Q: What is the target, and where is the site?

A: It is a DUF2922 domain-containing protein from Candidatus Epulonipiscium sp., possibly just one domain. The site spans a helix, neighboring strands and loops. Every effect on binding here is a prediction from modelled structures, not a measurement.

Q: The binder is an antibody Fv, numbered sequentially along each chain.

Target: MDTNKVLEMIFVADDGGKITISVPSPKEGLTDQEVDAVMDGIIEANIFSNNHGSLVEKSGARKVTKTIEEITLQ

Starting design: VH: QVQLVQSGAEVKKPGSSVKVSCKASGGTESHYSGSWVRQAPGQGLEWMGGIIPTSGTTNYAQKFQGRVTITADESTSTAYMELSSLRSEDTAVYYCARALLLIDLILFWGQGTLVTVSS VL: DIQMTQSPSSLSASVGDRVTITCRASQSIDRRLNWYQQKPGKAPKLLIYAASQLQSGVPSRFSGSGSGTDFTLTISSLQPEDFATYYCQQTYDDVWTFGQGTKVEIK

Folding the sequences together gives this model.
């Protein structure tokens, strides 16, 4: 059984578009407060600008877990 | 926006120690971890170790364990790397760097400090 | 410490060529792999994070792929400004490591 975990952080850019920054294999026990603080740091660092402009506000965050369980065939 | 300014070049004798400083301006200190990376002339990058300034937690690459000490002074926004028992192969440019905590992306680098170890 | 091995150590290519650089980890690091570009006399610049995510301001001719132990950086059409040394770096554990680097020279 394989398990893949990703932290997805979703931002609003200058033009209103949404931009997702993903962190694979996030640390166990990561709290909502810690994620919130990291997202503030991403906005402050201002190094994720693109054709949508700078990241200006937090839209949401989620942990995504994918589990693969192999089915044995005859 | 985050700027890292390192102390000046040093010439050292084998067996001595060097302490390089790195002063940060701009940015919120609690958002970053600090790293030290060196590069010998014509060689690749070597990560030496890092520090989480708010907790003081350090991690060192095995190659440098026992010779490197990384510290931070939050009141002056300054980090330090001290390397002891210097050898000629320690001649390198030493970079301080900042990574965003949790995503561990090195985003900001200092200008580098040349340390030359010669007899 | 997790060892990162890059291949090749150096290469020469012409403008317009497709360039492929590989990086192998000594254990699975999932996708916690970054790529950096370094030009002579300058600090490294982040190109790709999370194995495949292109950093802001990096041209689309750069791409990354891989997961687990084997990773690839590709430059689809080499440009004169891509003359540099490229490094992979893992951040899977608390002790980070760089690959030894790949020097790209333009013929």
């Amino acid at each position: 059984m394989d398990t893949n975990k990703v932290l997805e952080m979703i931002f609003v850019a200058d033009d209103g578009g949404k931009i997702t920054i993903s962190v694979p294999s996030p640390k166990e026990g990561l709290t909502d407060q810690e994620v919130d603080a990291v997202m503030d740091g991403i906005i402050e660092a201002n190094i994720f600008s693109n054709n949508h402009g700078s990241l200006v506000e937090k839209s949401g965050a989620r942990k995504v877990t994918k589990t693969i369980e192999e089915i044995t065939l005859q | 926006q985050v700027q890292l300014v390192q102390s000046g070049a040093e010439v050292k004798k084998p067996g001595s120690s060097v302490k390089v400083s790195c002063k940060a301006s701009g940015g919120t200190e609690s958002h970053y971890s600090g790293s030290w990376v060196r590069q010998a002339p014509g060689q690749g990058l070597e990560w030496m170790g890092g520090i989480i300034p708010t907790s003081g937690t350090t991690n060192y690459a095995q190659k440098f364990q026992g010779r490197v000490t990384i510290t931070a002074d939050e009141s002056t926004s300054t980090a330090y790397m001290e390397l002891s028992s210097l050898r000629s192969e320690d001649t390198a440019v030493y970079y301080c760097a900042r990574a965003l905590l949790l995503i561990d992306l090195i985003l900001f680098w200092g200008q580098g400090t040349l340390v030359t170890v010669s007899s | 410490d997790i060892q990162m091995t890059q291949s090749p150590s150096s290469l020469s290519a012409s403008v317009g060529d497709r360039v492929t650089i590989t990086c192998r980890a000594s254990q699975s690091i999932d996708r916690r792999l970054n790529w950096y570009q370094q030009k002579p006399g300058k600090a490294p610049k982040l190109l790709i994070y999370a194995a495949s995510q292109l950093q802001s301001g990096v041209p689309s001719r750069f791409s990354g792929s891989g997961s687990g132990t084997d990773f690839t950086l590709t430059i689809s059409s080499l440009q004169p400004e891509d003359f540099a040394t490229y490094y992979c770096q893992q951040t899977y554990d608390d002790v980070w490591t760089f690959g030894q680097g790949t020097k790209v020279e333009i013929k």

What does VH glycine 27 to serine do?

A: Gly27, in CDR-H1, grazes target Glu44. Predicted binding is unchanged. Serine also only grazes it, and although VH Tyr32 loses its hydrogen bond to Glu44, the mutation seems tolerated. It is not kept.

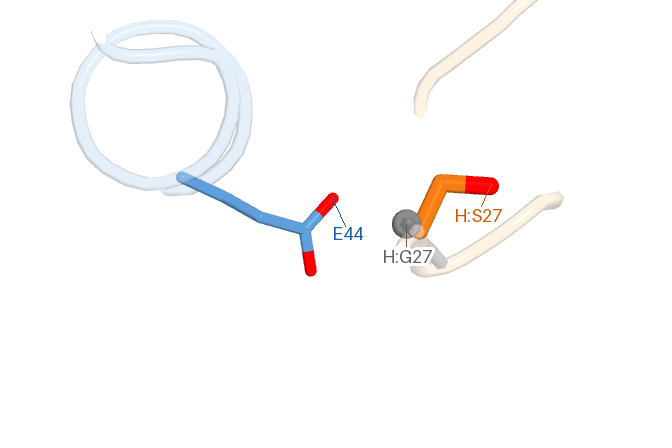
VH glycine 27 to serine near Glu44, with the old side chain gray, the new one orange and target residues blue. In every panel, a dashed line is a polar contact in that particular model; the discussion ignores those that don't recur across predictions.

Q: And VH leucine 100 to valine?

A: Leu100, in CDR-H3, rests on the target helix at Gly41, Ile42 and Ala45. The modelled interface holds steady. Valine reaches them only lightly, but remaining nonpolar may be enough. Leucine stays.

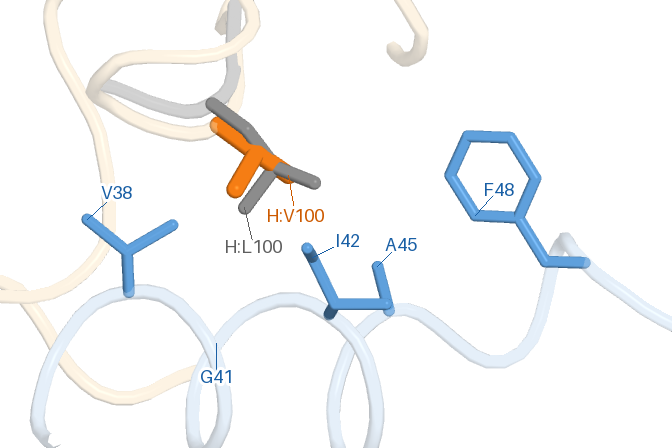
VH leucine 100 to valine beside target Gly41, Ile42 and Ala45.

Q: What about VL alanine 50 to threonine?

A: Ala50, in CDR-L2, lies against target Pro24. The mutation is predicted to boost binding. Threonine keeps that contact, perhaps filling the space better, while VH Leu100 gains target Phe48 and VH Phe108 leaves Ala45. This becomes the best design so far.

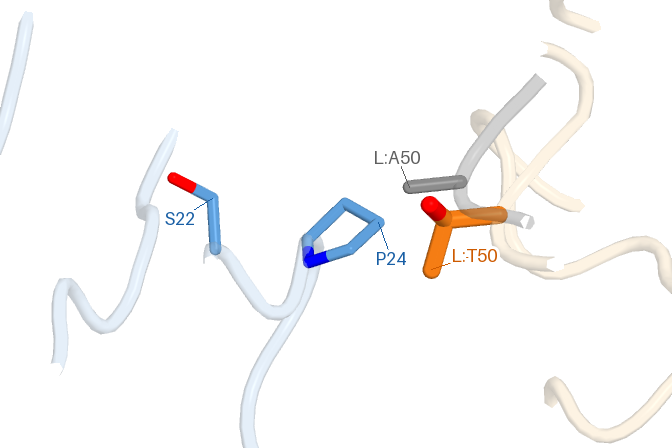
VL alanine 50 to threonine near target Ser22 and Pro24.

Q: How does VL arginine 32 to tyrosine fare?

A: Arg32, in CDR-L1, touches target Pro24 and Ser25 and hydrogen-bonds to the Pro24 backbone. The modelled interface deteriorates sharply. Tyrosine bonds to the Ser25 backbone instead and leans on Lys27. Its rigid ring probably cannot reproduce arginine's hold on Pro24.

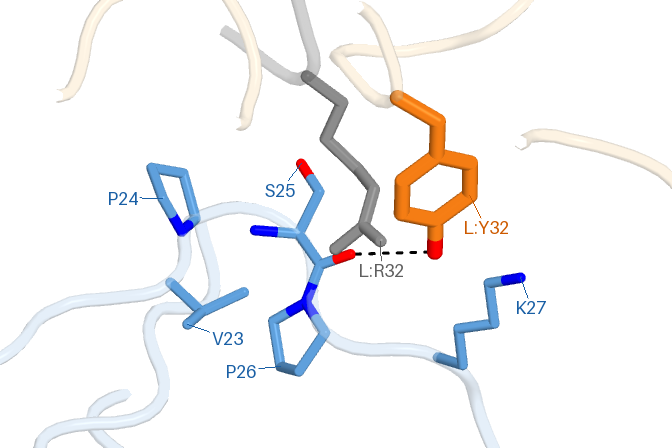
VL arginine 32 to tyrosine near target Pro24, Ser25 and Lys27.

Q: And VH leucine 100 to lysine?

A: Leu100 now sits against target Gly41, Ile42 and Phe48. Lysine is predicted to destabilize the complex severely. No reliable pose emerges, plausibly because burying a charge in this nonpolar patch is costly.

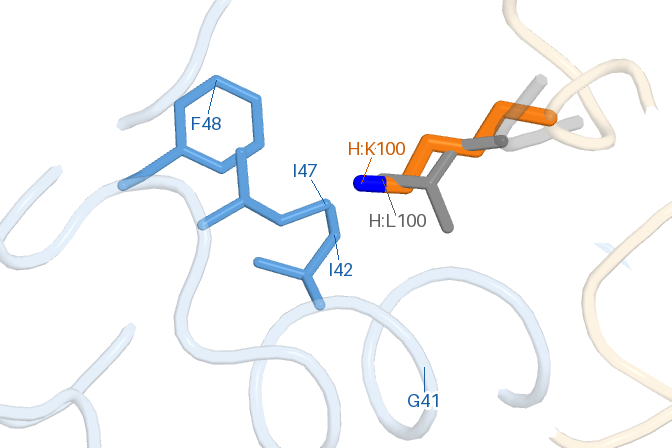
VH leucine 100 to lysine with target Gly41, Ile42 and Phe48.

Q: What happens with VL serine 56 to arginine?

A: Ser56, in CDR-L2, touches target Ile47 and Phe48 and hydrogen-bonds to Ser49. Predicted binding stays level. Arginine bonds to Asn46, Ser54 and the Ile47 backbone but gives up Phe48 and the Ser49 bond, apparently an even trade. Serine remains.

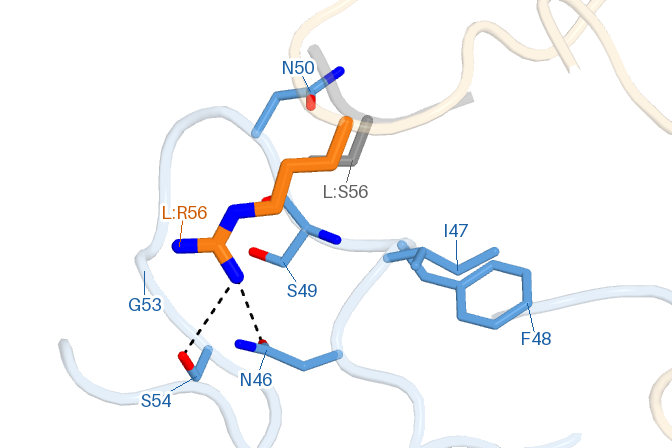
VL serine 56 to arginine near target Asn46, Ile47, Ser49 and Ser54.

Q: And VH tyrosine 32 to phenylalanine?

A: Tyr32, in CDR-H1, hydrogen-bonds to target Glu44. This mutation is predicted to diminish binding. Without the hydroxyl, the ring settles on Ala45, and VH Leu100 and Leu105 lose Phe48. The missing bond may contribute, though the Ser27 design loses it without penalty.

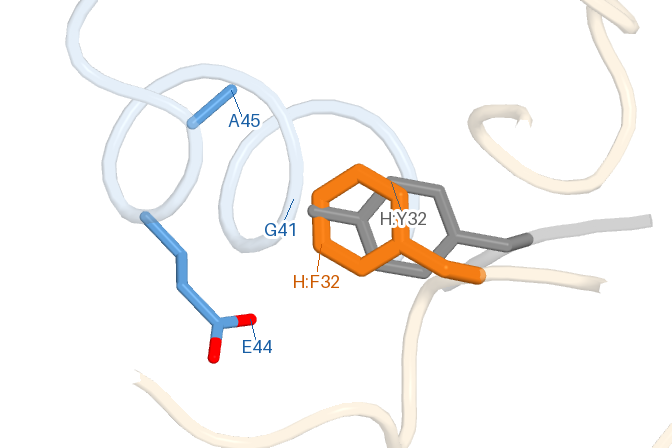
VH tyrosine 32 to phenylalanine beside target Glu44 and Ala45.

Q: What does VL arginine 31 to glutamate do?

A: Arg31, in CDR-L1, lies on target Pro24. The modelled interface deteriorates. Glutamate bonds to Ser25, while VL Asp30 loses its own Ser25 bond and VL Arg32 releases Pro24. That disturbance of the neighbors may be the cost.

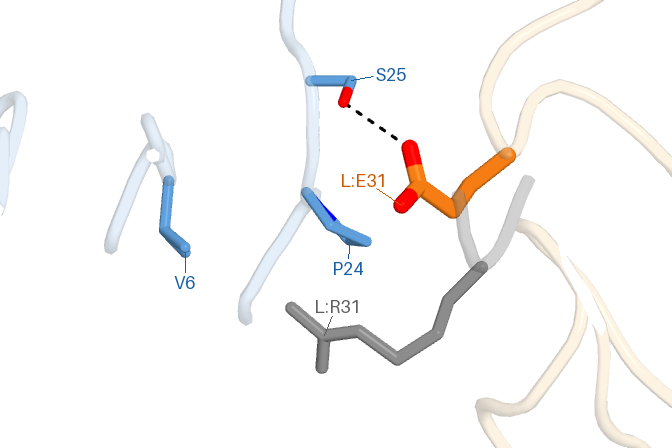
VL arginine 31 to glutamate near target Pro24 and Ser25.

Q: And VH leucine 101 to proline?

A: Leu101, in CDR-H3, only brushes target Val38. Proline is predicted to stabilize the complex. It too just brushes Val38, and VH His31 gains Glu44 as some other contacts lapse. Contacts explain little, but proline may stiffen the loop in a useful shape. The best design so far now carries Pro101 and VL Thr50.

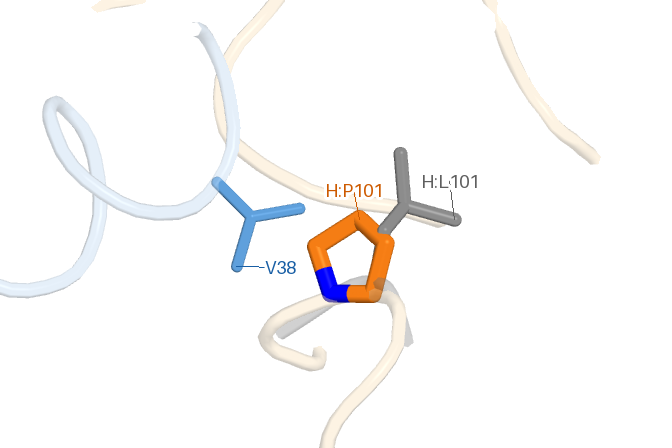
VH leucine 101 to proline beside target Val38.

Q: What does VL arginine 31 to glutamate do in this background?

A: Arg31 still rests on target Pro24. This time the modelled interface is essentially unchanged. Glutamate keeps the Pro24 contact and its neighbors keep theirs, suggesting that the loop's arrangement matters more than this charge. Arginine stays.

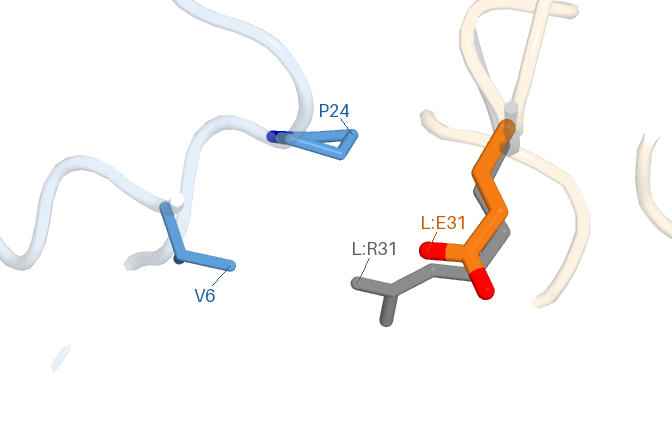
VL arginine 31 to glutamate near target Val6 and Pro24.

Q: How about VH leucine 102 to glycine?

A: Leu102, in CDR-H3, nestles among target Leu7, Lys27, Leu30, Val35 and Val38. Glycine is predicted to diminish binding greatly. It merely skims Lys27 and Leu30, and VL Arg32 loses Pro24. A new salt bridge from VH Asp104 to Lys27 apparently cannot offset an emptied hydrophobic pocket and a looser loop.

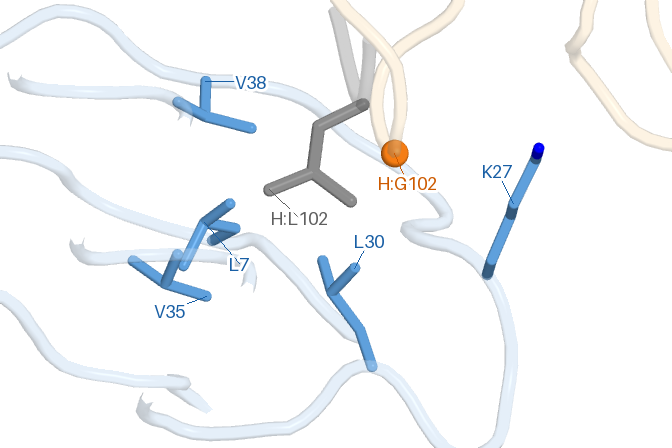
VH leucine 102 to glycine among target Leu7, Lys27, Leu30, Val35 and Val38.

Q: And VL glutamine 55 to isoleucine?

A: Gln55, in CDR-L2, hydrogen-bonds to the backbone of target Ile47. With isoleucine, the modelled interface improves. It packs against Ile47, and VL Ser56 gains packing and a backbone hydrogen bond there. The loop probably gets a nonpolar contact while still pairing with the backbone. Ile55 joins the best design so far.

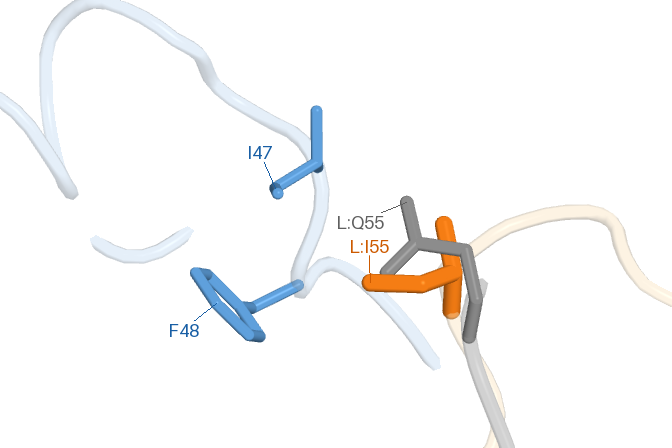
VL glutamine 55 to isoleucine beside target Ile47 and Phe48.

Q: With Ile55 present, what about VL serine 56 to arginine?

A: Ser56 touches target Ile47, Phe48 and Ser49, bonding to Ile47 and Ser49. Again, predicted binding hardly moves. Arginine keeps the Ile47 backbone bond and swaps the Ser49 bonds for others to Asn46 and Ser54, seemingly of similar value. Serine is retained.

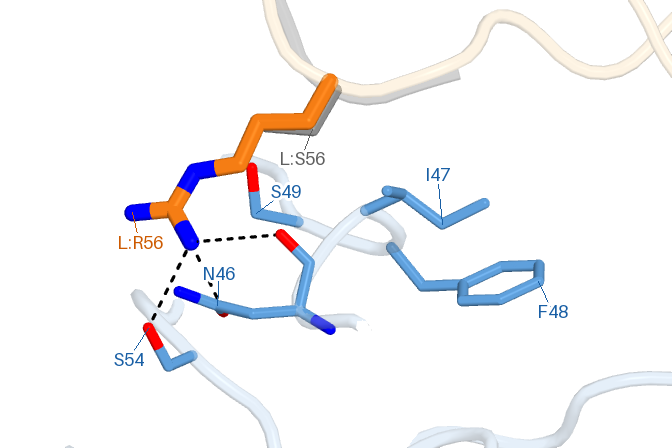
VL serine 56 to arginine near target Asn46, Ile47, Phe48, Ser49 and Ser54.

Q: And VL tyrosine 49 to lysine?

A: Tyr49, a framework residue, lies against target Phe48. The mutation is predicted to destabilize the complex. Lysine still reaches Phe48, but a flexible, charged chain is probably a poorer partner than an aromatic ring.

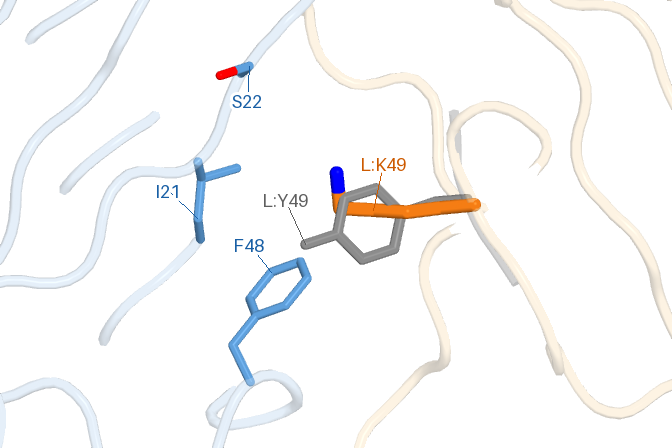
VL tyrosine 49 to lysine near target Ile21, Ser22 and Phe48.

Q: What follows from VL arginine 32 to methionine?

A: Arg32 rests on target Pro24 and bonds to its backbone. Here the modelled interface deteriorates. Methionine scarcely reaches Pro24 or Ser25 and has no side-chain hydrogen-bond donor. As with tyrosine, losing the hold on Pro24 is the likely cause.

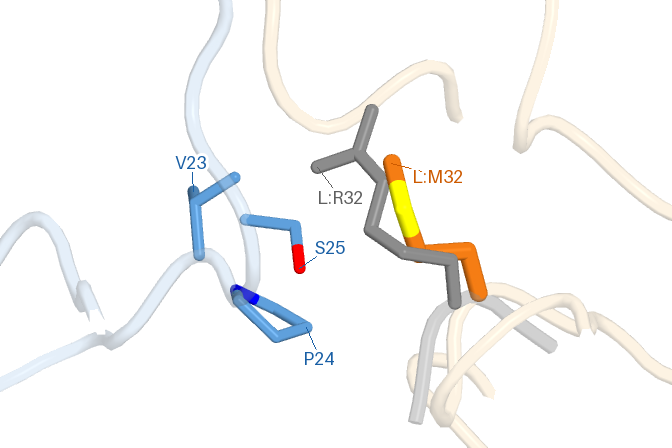
VL arginine 32 to methionine near target Pro24 and Ser25.

Q: And VH leucine 100 to glutamate?

A: Leu100 covers target Gly41 and Ile42. Glutamate is predicted to diminish binding drastically. The pose shifts, leaving Glu100 against Val38 and pulling VH His31 off Asp40 and Gly41. Since lysine also fares badly and valine is tolerated, this spot seems to reject either charge.

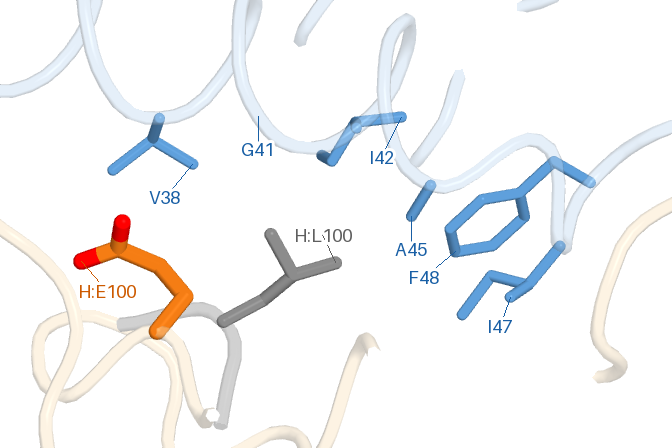
VH leucine 100 to glutamate near target Val38, Gly41 and Ile42.

Q: Which design is best overall?

A: It combines VL alanine 50 to threonine, VH leucine 101 to proline and VL glutamine 55 to isoleucine. Its interface is confidently modelled, and predicted binding is far better than at the start.

Final design: VH: QVQLVQSGAEVKKPGSSVKVSCKASGGTESHYSGSWVRQAPGQGLEWMGGIIPTSGTTNYAQKFQGRVTITADESTSTAYMELSSLRSEDTAVYYCARALPLIDLILFWGQGTLVTVSS VL: DIQMTQSPSSLSASVGDRVTITCRASQSIDRRLNWYQQKPGKAPKLLIYTASQLISGVPSRFSGSGSGTDFTLTISSLQPEDFATYYCQQTYDDVWTFGQGTKVEIK

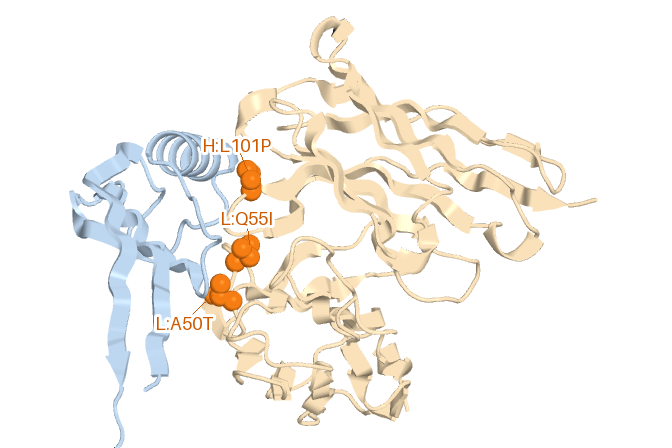
The final complex, with the target pale blue, the binder pale orange and mutated side chains as orange spheres.

Q: What does this target want from a binder?

A: The predictions favor a hydrophobic CDR-H3: an uncharged, nonpolar VH residue 100 over target Gly41 and Ile42, proline at VH 101, and VH Leu102 filling the pocket by Leu30, Val35 and Val38. They favor VL Ile55 against target Ile47, aromatic VL Tyr49 against Phe48, and VL Thr50 and Arg32 on Pro24, with arginine bonding to its backbone. VH Tyr32 is preferred beside target Glu44, while VL 56 accepts serine or arginine.

They disfavor charge at VH 100, glycine at VH 102, phenylalanine at VH 32, lysine at VL 49, and mutations that loosen VL Arg32 from Pro24.